# Nanobody mutations against a glutaredoxin-like protein

The target is a glutaredoxin-like protein from Unionidae.

Target sequence: MISLNQFRVLLAPLSFRLKTPAGLCSNDHCVRRLQLLMQMSTNSADKPLPKLFMFTKPQCGLCEEAKEVLKPYQHRFHFEEVNILLPENKEWFEKYRYEIPVFHFEGEFLMKYCVNTKVLETALKEYETFPL

Starting nanobody, numbered sequentially along its chain: QVQLQESGGGLVQAGGSLRLSCAASGRTDGIRAMAWFRQTPGKEREFVAAINRSGSRTLYADSVKGRLTISRGNAKNTVSLQMNVLKPDDTAVYYCAARLGYNQPRSIYWGQGTQVTVSS

Modelled complex:
């Protein structure tokens, strides 16, 4: 069961502008993820990877736990976090503020609260079979 | 349910051209992309080309780039595969496929296939 304690974090200051083009971050896991994505791009220049979006916010424990589950899969997709507290993401805030983390795969809702590895694996295999 | 009907297969000499067509019918409003695959006996089905609903994105297998072109047809939910400079290695059954959303129980539908034979 996923907790709905995200209400308490919705009042964070306006300084959360984490919409970075390259997914830059300061820890070893982020650096390794960036390096993996760069290697995948180099090795498959003509073959696109699917896009996986995670709707998140600062200080989201469930979101951090979800990213740990995603690690074995991260070479199979382009990962992007969408901070729902940013002003440009007001639509997503209204839609997902009680649901995070929420995942979209190739522009469609896929799963929420946690990573369901069966759902993720199915989506990845289908995209790898039939890209687009 | 979605049904896919391929047409345009046949026999052609090496260096020649063929144009395959595929029309989707049934519950087609959920189709997000269409594609061509091919299969020779004893081998797994191979991706050839895909195109999204709007036609703005296309993807090709490396083995067919520059020779095969996928495009949307004039009619709704149709695609074509223009096949140029055909080689004997292009001989296969060509299958049309349609993709629905990734969060549905059945996301990919297949046609019955059409035979393309390239003689040397």
């Amino acid at each position: 069961m996923i907790s709905l304690n995200q209400f308490r974090v919705l009042l964070a200051p306006l300084s959360f502008r984490l919409k970075t083009p390259a997914g830059l971050c300061s820890n070893d896991h982020c650096v390794r993820r960036l390096q993996l994505l760069m290697q995948m791009s180099t090795n498959s220049a003509d073959k696109p990877l699917p896009k996986l979006f995670m709707f998140t916010k600062p200080q989201c424990g469930l979101c951090e736990e979800a990213k740990e589950v995603l690690k074995p899969y991260q070479h199979r997709f382009h990962f992007e976090e969408v901070n729902i507290l940013l002003p440009e993401n007001k639509e997503w805030f209204e839609k997902y503020r009680y649901e995070i983390p929420v995942f979209h795969f190739e522009g469609e809702f896929l799963m929420k609260y946690c990573v369901n590895t069966k759902v993720l694996e199915t989506a990845l295999k289908e995209y790898e079979t039939f890209p687009l | 349910q979605v049904q896919l009907q391929e047409s345009g297969g046949g026999l052609v000499q090496a260096g020649g051209s063929l144009r395959l067509s595929c029309a989707a019918s049934g519950r087609t409003d959920g189709i997000r992309a269409m594609a061509w695959f091919r299969q020779t006996p004893g081998k797994e089905r191979e991706f050839v080309a895909a195109i999204n609903r709007s036609g703005s994105r296309t993807l090709y297998a490396d083995s067919v780039k520059g020779r095969l072109t996928i495009s949307r047809g004039n009619a709704k939910n149709t695609v074509s595969l223009q096949m140029n400079v055909l080689k004997p290695d292009d001989t296969a059954v060509y299958y049309c496929a349609a993709r629905l959303g990734y969060n549905q129980p059945r996301s990919i539908y297949w046609g019955q296939g059409t035979q393309v034979t390239v003689s040397s």

All structures here are computed rather than measured, so read every effect on binding as a prediction.

## CDR1 and the target's strand

Step 1. What does R32→K do in CDR1, where the arginine forms a salt bridge with target E108?

Prediction: Predicted binding is essentially unchanged, so the starting design remains the parent, the best design so far. K32 only grazes E108. Binder N103 gains contact with target L110, while binder Y102 loses target E106. The salt bridge appears dispensable.

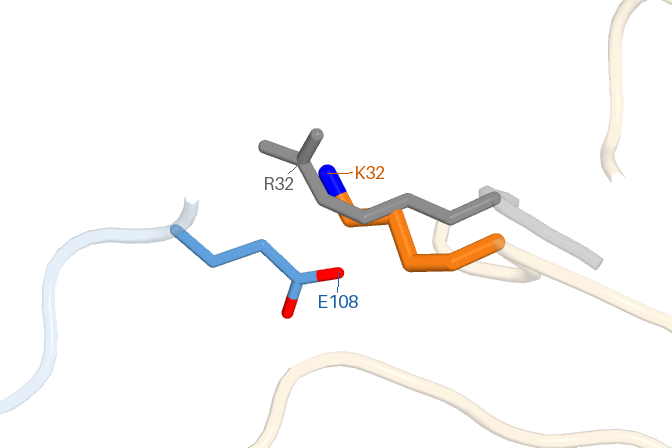
R32→K beside target E108, with the old side chain gray, the new one orange and the target's residues blue. Here and below, any dashes link polar atoms that lie close in one sampled model; some don't hold up in repeat predictions, and the text doesn't count them.

## CDR3 along the target's strand and helix

Step 2. How does A98→G/Y102→L fare in CDR3? A98 brushes target F130, while Y102 rests against target F105, E106, A123, E126 and Y127 and makes a backbone hydrogen bond to E108.

Prediction: The pair is far inferior by the score and has no reliable pose. Leucine may cover too little of the tyrosine's site, and glycine may loosen the loop; this step cannot separate the two.

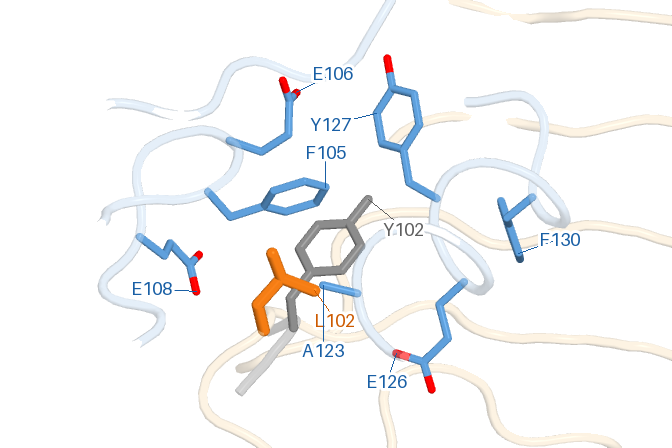
Y102→L among target F105, E108, A123, E126 and Y127.

Step 3. What follows from R99→P/G101→E? In CDR3, R99 lies against target F130 and hydrogen-bonds to the backbone of E126, F130 and L132. G101 sits at the edge of target E108.

Prediction: Predicted binding is sharply reduced, and the model cannot place the nanobody with confidence. Proline cannot donate arginine's hydrogen bonds, and glutamate brings a like charge toward E108. Either could be responsible.

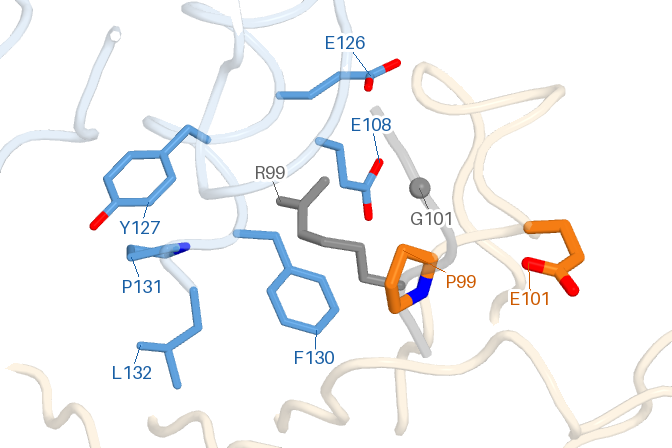
R99→P/G101→E laid onto the parent's pose, near target E108, E126, F130 and L132.

Step 4. What about A97→D/Y102→E, replacing the CDR3 alanine against target F130 and the tyrosine spanning target F105 to Y127?

Prediction: This is predicted to weaken binding greatly, leaving no dependable pose. Aspartate would probably be buried against a nonpolar ring, while glutamate would face the target's acidic E106, E108 and E126.

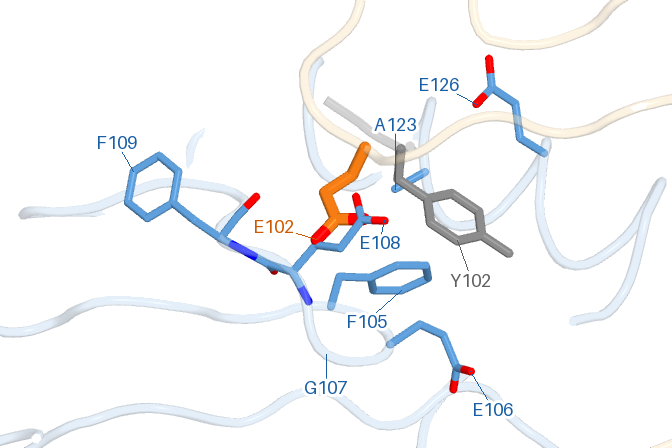
Y102→E laid onto the parent's pose, with target F105, E106, E108 and E126.

Step 5. How does I51→A/S107→Y compare? I51 in CDR2 lightly touches target L132, and S107 in CDR3 hydrogen-bonds to target E126.

Prediction: By the score it is much inferior, and its placement is uncertain. Tyrosine may be too bulky to reproduce serine's close hydrogen bond, although trimming I51 could also matter.

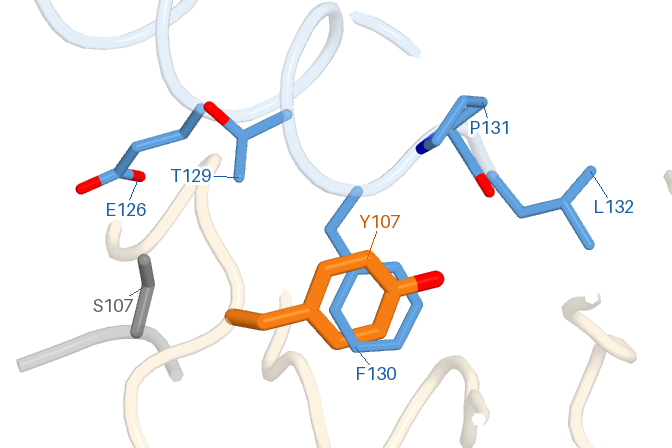
S107→Y laid onto the parent's pose, near target E126, T129 and F130.

Step 6. What happens with R32→K/R99→G, changing the arginine paired with target E108 and the one bonded to the backbone of target E126, F130 and L132?

Prediction: Predicted binding is heavily reduced, with no trustworthy pose. Since R32→K alone was neutral, R99→G is the likely cause. Glycine offers neither side-chain hydrogen bonds nor a surface for F130 to lean on.

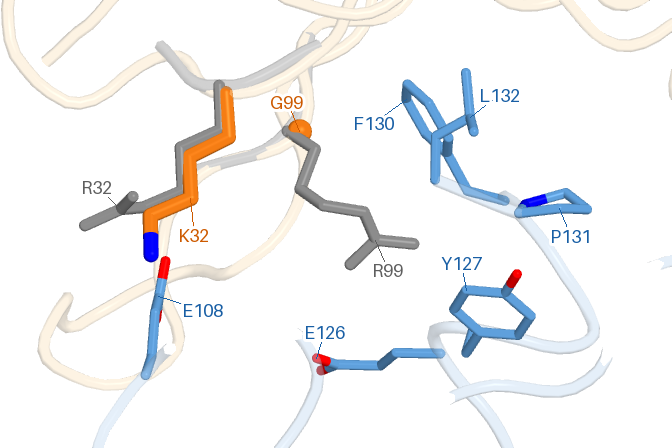
R32→K/R99→G laid onto the parent's pose, with target E108, E126, F130 and L132.

Step 7. What does Y102→L do alone, at the ring that contacts target F105, E106, A123, E126 and Y127?

Prediction: It is predicted to weaken binding severely, and no convincing pose emerges. This mutation alone could account for step 2. Being hydrophobic is apparently not enough here: leucine lacks the reach and flat face of an aromatic ring.

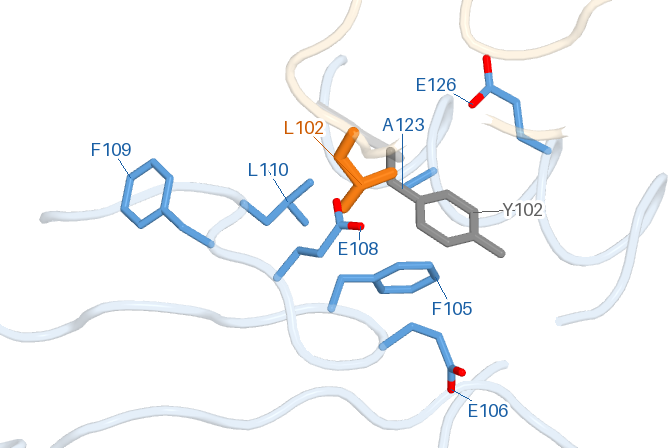
Y102→L laid onto the parent's pose, among target F105, E108, A123 and E126.

Step 8. And R57→L/Y102→N, which exchanges the CDR2 arginine lying on target L132 and the tyrosine between target F105 and Y127?

Prediction: The variant is inferior by the score, and its pose is unresolved. Small, polar asparagine probably leaves the tyrosine's site underfilled. The contribution of R57→L is unknown.

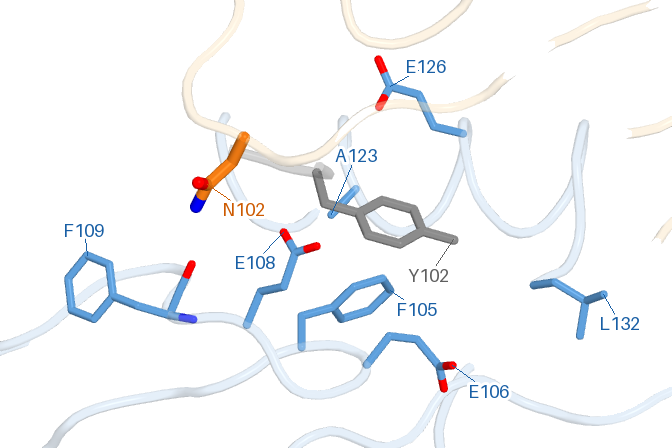
Y102→N laid onto the parent's pose, near target F105, E108, A123 and E126.

Step 9. What comes of Y102→W, again changing the ring that meets target F105, E106, A123, E126 and Y127 and whose backbone bonds to E108?

Prediction: Predicted binding is improved, and this design becomes the parent. W102 keeps F105, A123, E126 and Y127 and now packs against E108, though the E106 contact and backbone bond drop out in this model. Binder N103 reaches target L110, binder S107 adds a backbone hydrogen bond to target E126, and framework W110 meets target T129. The larger ring probably fills the space between strand and helix more fully.

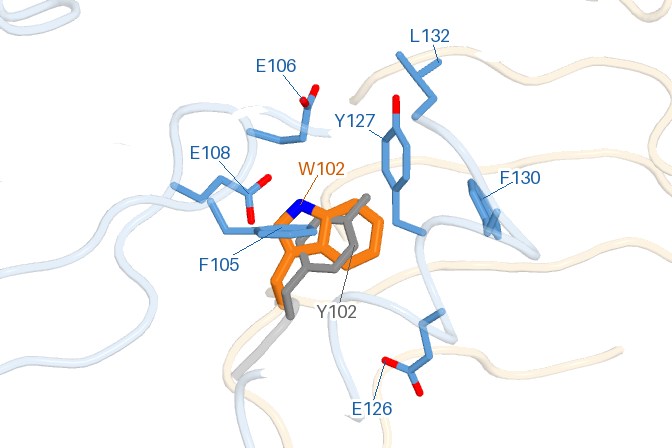
Y102→W with the old binder laid onto the new pose, among target F105, E108, E126 and Y127.

## CDR2, CDR3 and the target's C-terminal end

Step 10. What is the effect of A50→I, where the CDR2 alanine sits against target L132?

Prediction: Predicted binding is greatly reduced, and the complex has no reliable arrangement. The branched side chain probably takes up room that the target's last residues need.

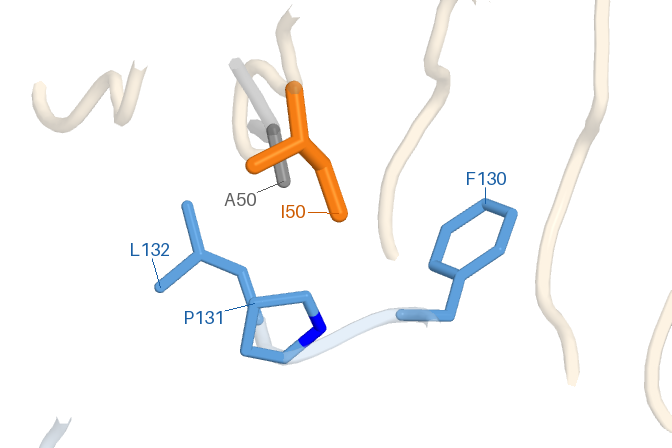
A50→I beside target F130, P131 and L132.

Step 11. How does W102→L/S107→D fare? The tryptophan contacts target F105, E108, A123, E126 and Y127, while the serine bonds to E126 through both side chain and backbone.

Prediction: It is far inferior to the parent by the score, with no secure pose. Leucine at 102 was already costly alone. Aspartate may add repulsion from E126, but its share cannot be separated.

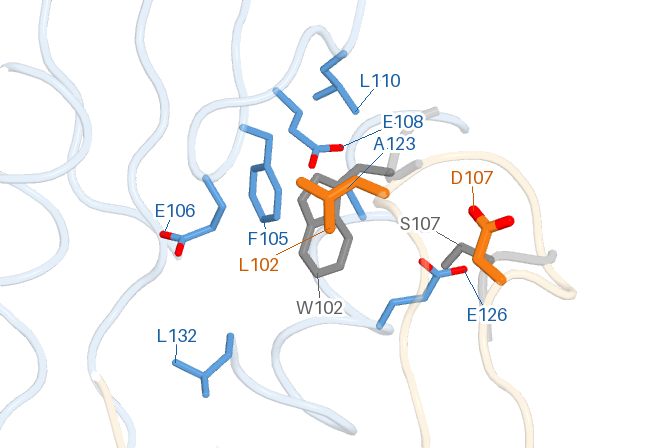
W102→L/S107→D near target F105, E108, A123 and E126.

Step 12. What does N52→D/S107→F bring, given that N52 in CDR2 skims target L132 and S107 hydrogen-bonds to target E126?

Prediction: The pair is predicted to weaken binding substantially, and the model settles on no clear pose. Phenylalanine removes the hydroxyl and adds bulk beside the helix, a plausible cause, though the new charge at 52 may contribute.

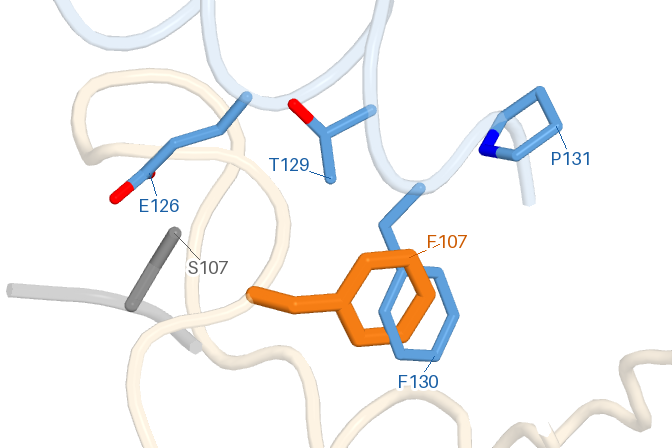
S107→F laid onto the parent's pose, by target E126, T129 and F130.

Step 13. What about S54→D/R57→K in CDR2, where S54 has no consistent target contact and R57 rests on target L132?

Prediction: This pair is superior by the score, and both mutations pass into the parent. K57 still rests on L132, and D54 makes no lasting contact. The contacts do not explain the gain or show which mutation supplies it.

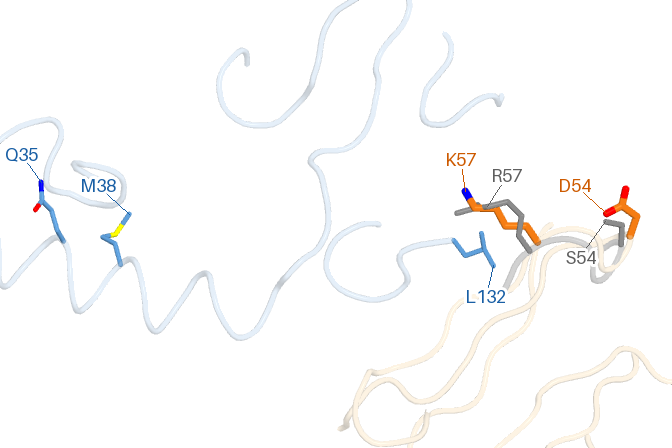
S54→D/R57→K with target Q35, M38 and L132.

Step 14. How does I51→E/A98→L compare, when I51 in CDR2 only brushes target L132 and A98 in CDR3 only brushes target F130?

Prediction: Together they are predicted to strengthen binding, and both are carried forward. E51 and L98 remain just as marginal to the interface. An indirect effect on loop shape is possible, but the contacts give no explanation.

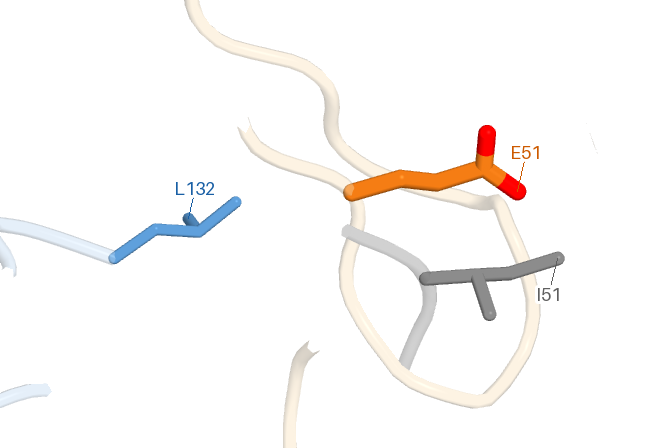
I51→E near target L132.

## Loop contacts across the site

Step 15. What does W102→L do in this parent, where the tryptophan touches target F105, E108, A123, E126 and Y127 and the backbone bond to E108 is present again?

Prediction: Predicted binding is steeply reduced, and confidence in the pose is lost. The mutations gathered elsewhere apparently do not relieve the need for a large ring here.

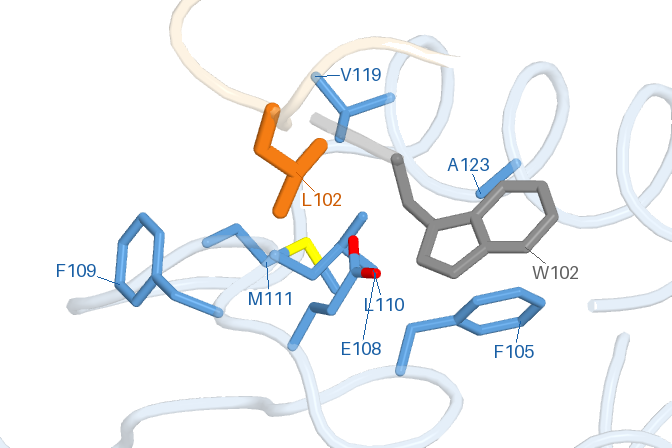
W102→L laid onto the parent's pose, among target F105, E108, L110 and A123.

Step 16. What follows from L59→A/R106→Y? L59 in CDR2 lies against target P131, and R106 in CDR3 just reaches target E126.

Prediction: The score rates this variant far inferior. A59 loses P131 and only grazes target L132, Y106 finds no stable contact, and framework W110 leaves target T129. Lost nonpolar cover on P131 may be the cause, as may removing a positive charge near E126.

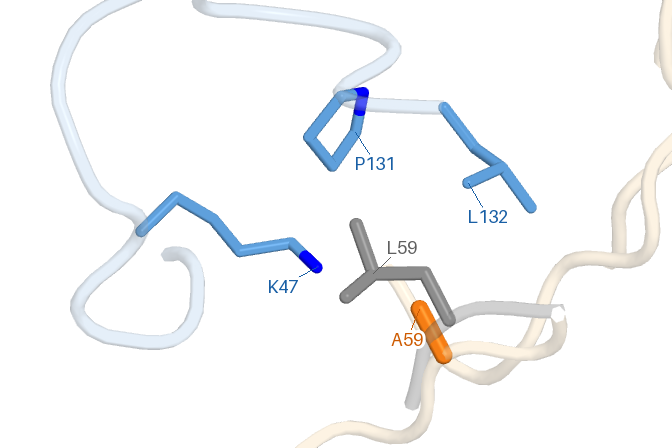
L59→A near target K47, P131 and L132.

Step 17. How does W102→F/N103→F fare in CDR3, with W102 spanning target F105, E108, A123, E126 and Y127 and N103 touching target L110?

Prediction: Predicted binding is strongly reduced, so the parent stays. The pose shifts: F102 retains F105, Y127 and the backbone bond to E108 and gains E106, but loses packing on E108, A123 and E126. F103 spreads over target E108, F109 and L110.

Binder R32, A33 and L59 gain contacts with target E106, L132 and P48, respectively. However, binder R99 loses its salt bridge to target E108, S107 its backbone bond to target E126, and I108 its contact with target T129. The two mutations together seem to trade contact with the helix for contact with the strand.

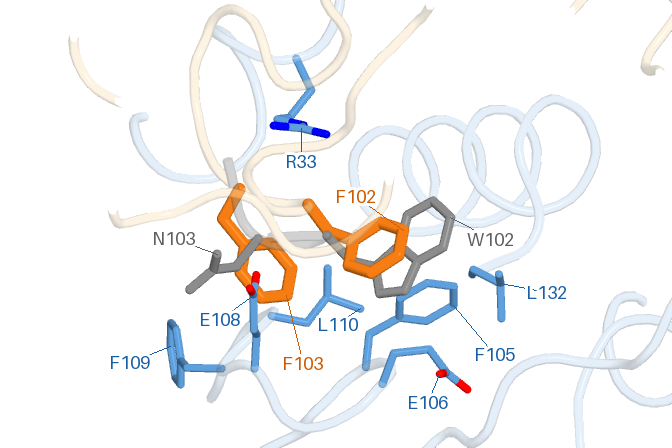
W102→F/N103→F with the old binder laid onto the new pose, near target F105, E108, F109 and L110.

## The whole interface

The best design comes from step 14 and carries I51→E/S54→D/R57→K/A98→L/Y102→W. It is far superior to the start by the score, and its interface is modeled with confidence.

Final sequence: QVQLQESGGGLVQAGGSLRLSCAASGRTDGIRAMAWFRQTPGKEREFVAAENRDGSKTLYADSVKGRLTISRGNAKNTVSLQMNVLKPDDTAVYYCALRLGWNQPRSIYWGQGTQVTVSS

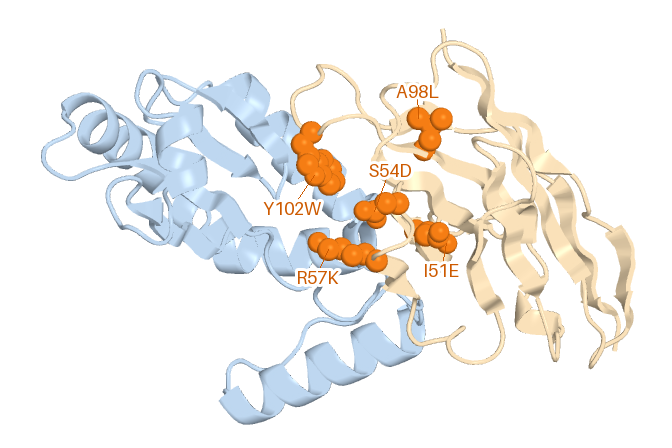
The final complex, with the target pale blue, the binder pale orange and side chains that differ from the start as orange spheres.

What does this target want from a binder? The predictions favor a large aromatic residue at binder 102, between target F105 and E108 on one side and A123, E126 and Y127 on the other. Tryptophan does best and tyrosine serves, whereas leucine is consistently costly.

They also favor arginine at binder 99, which pairs with target E108, lies on F130 and bonds to the backbone of L132. Serine at binder 107 suits target E126, though its replacements were only tested alongside other mutations.

The target's C-terminal end is best served by a nonpolar cradle: binder A33, A35, F37, A97 and I108 around F130, binder F47 and L59 on P131, and a small alanine at binder 50 against L132, which K57 also touches. Binder 32 accepts arginine or lysine, and the gains involving 51, 54, 57 and 98 belong to pairs, not single residues.

The predictions disfavor bulk at binder 50 and, less certainly, bulk at 107, a shortened side chain at 59, and acidic residues facing target E108, E126 or F130.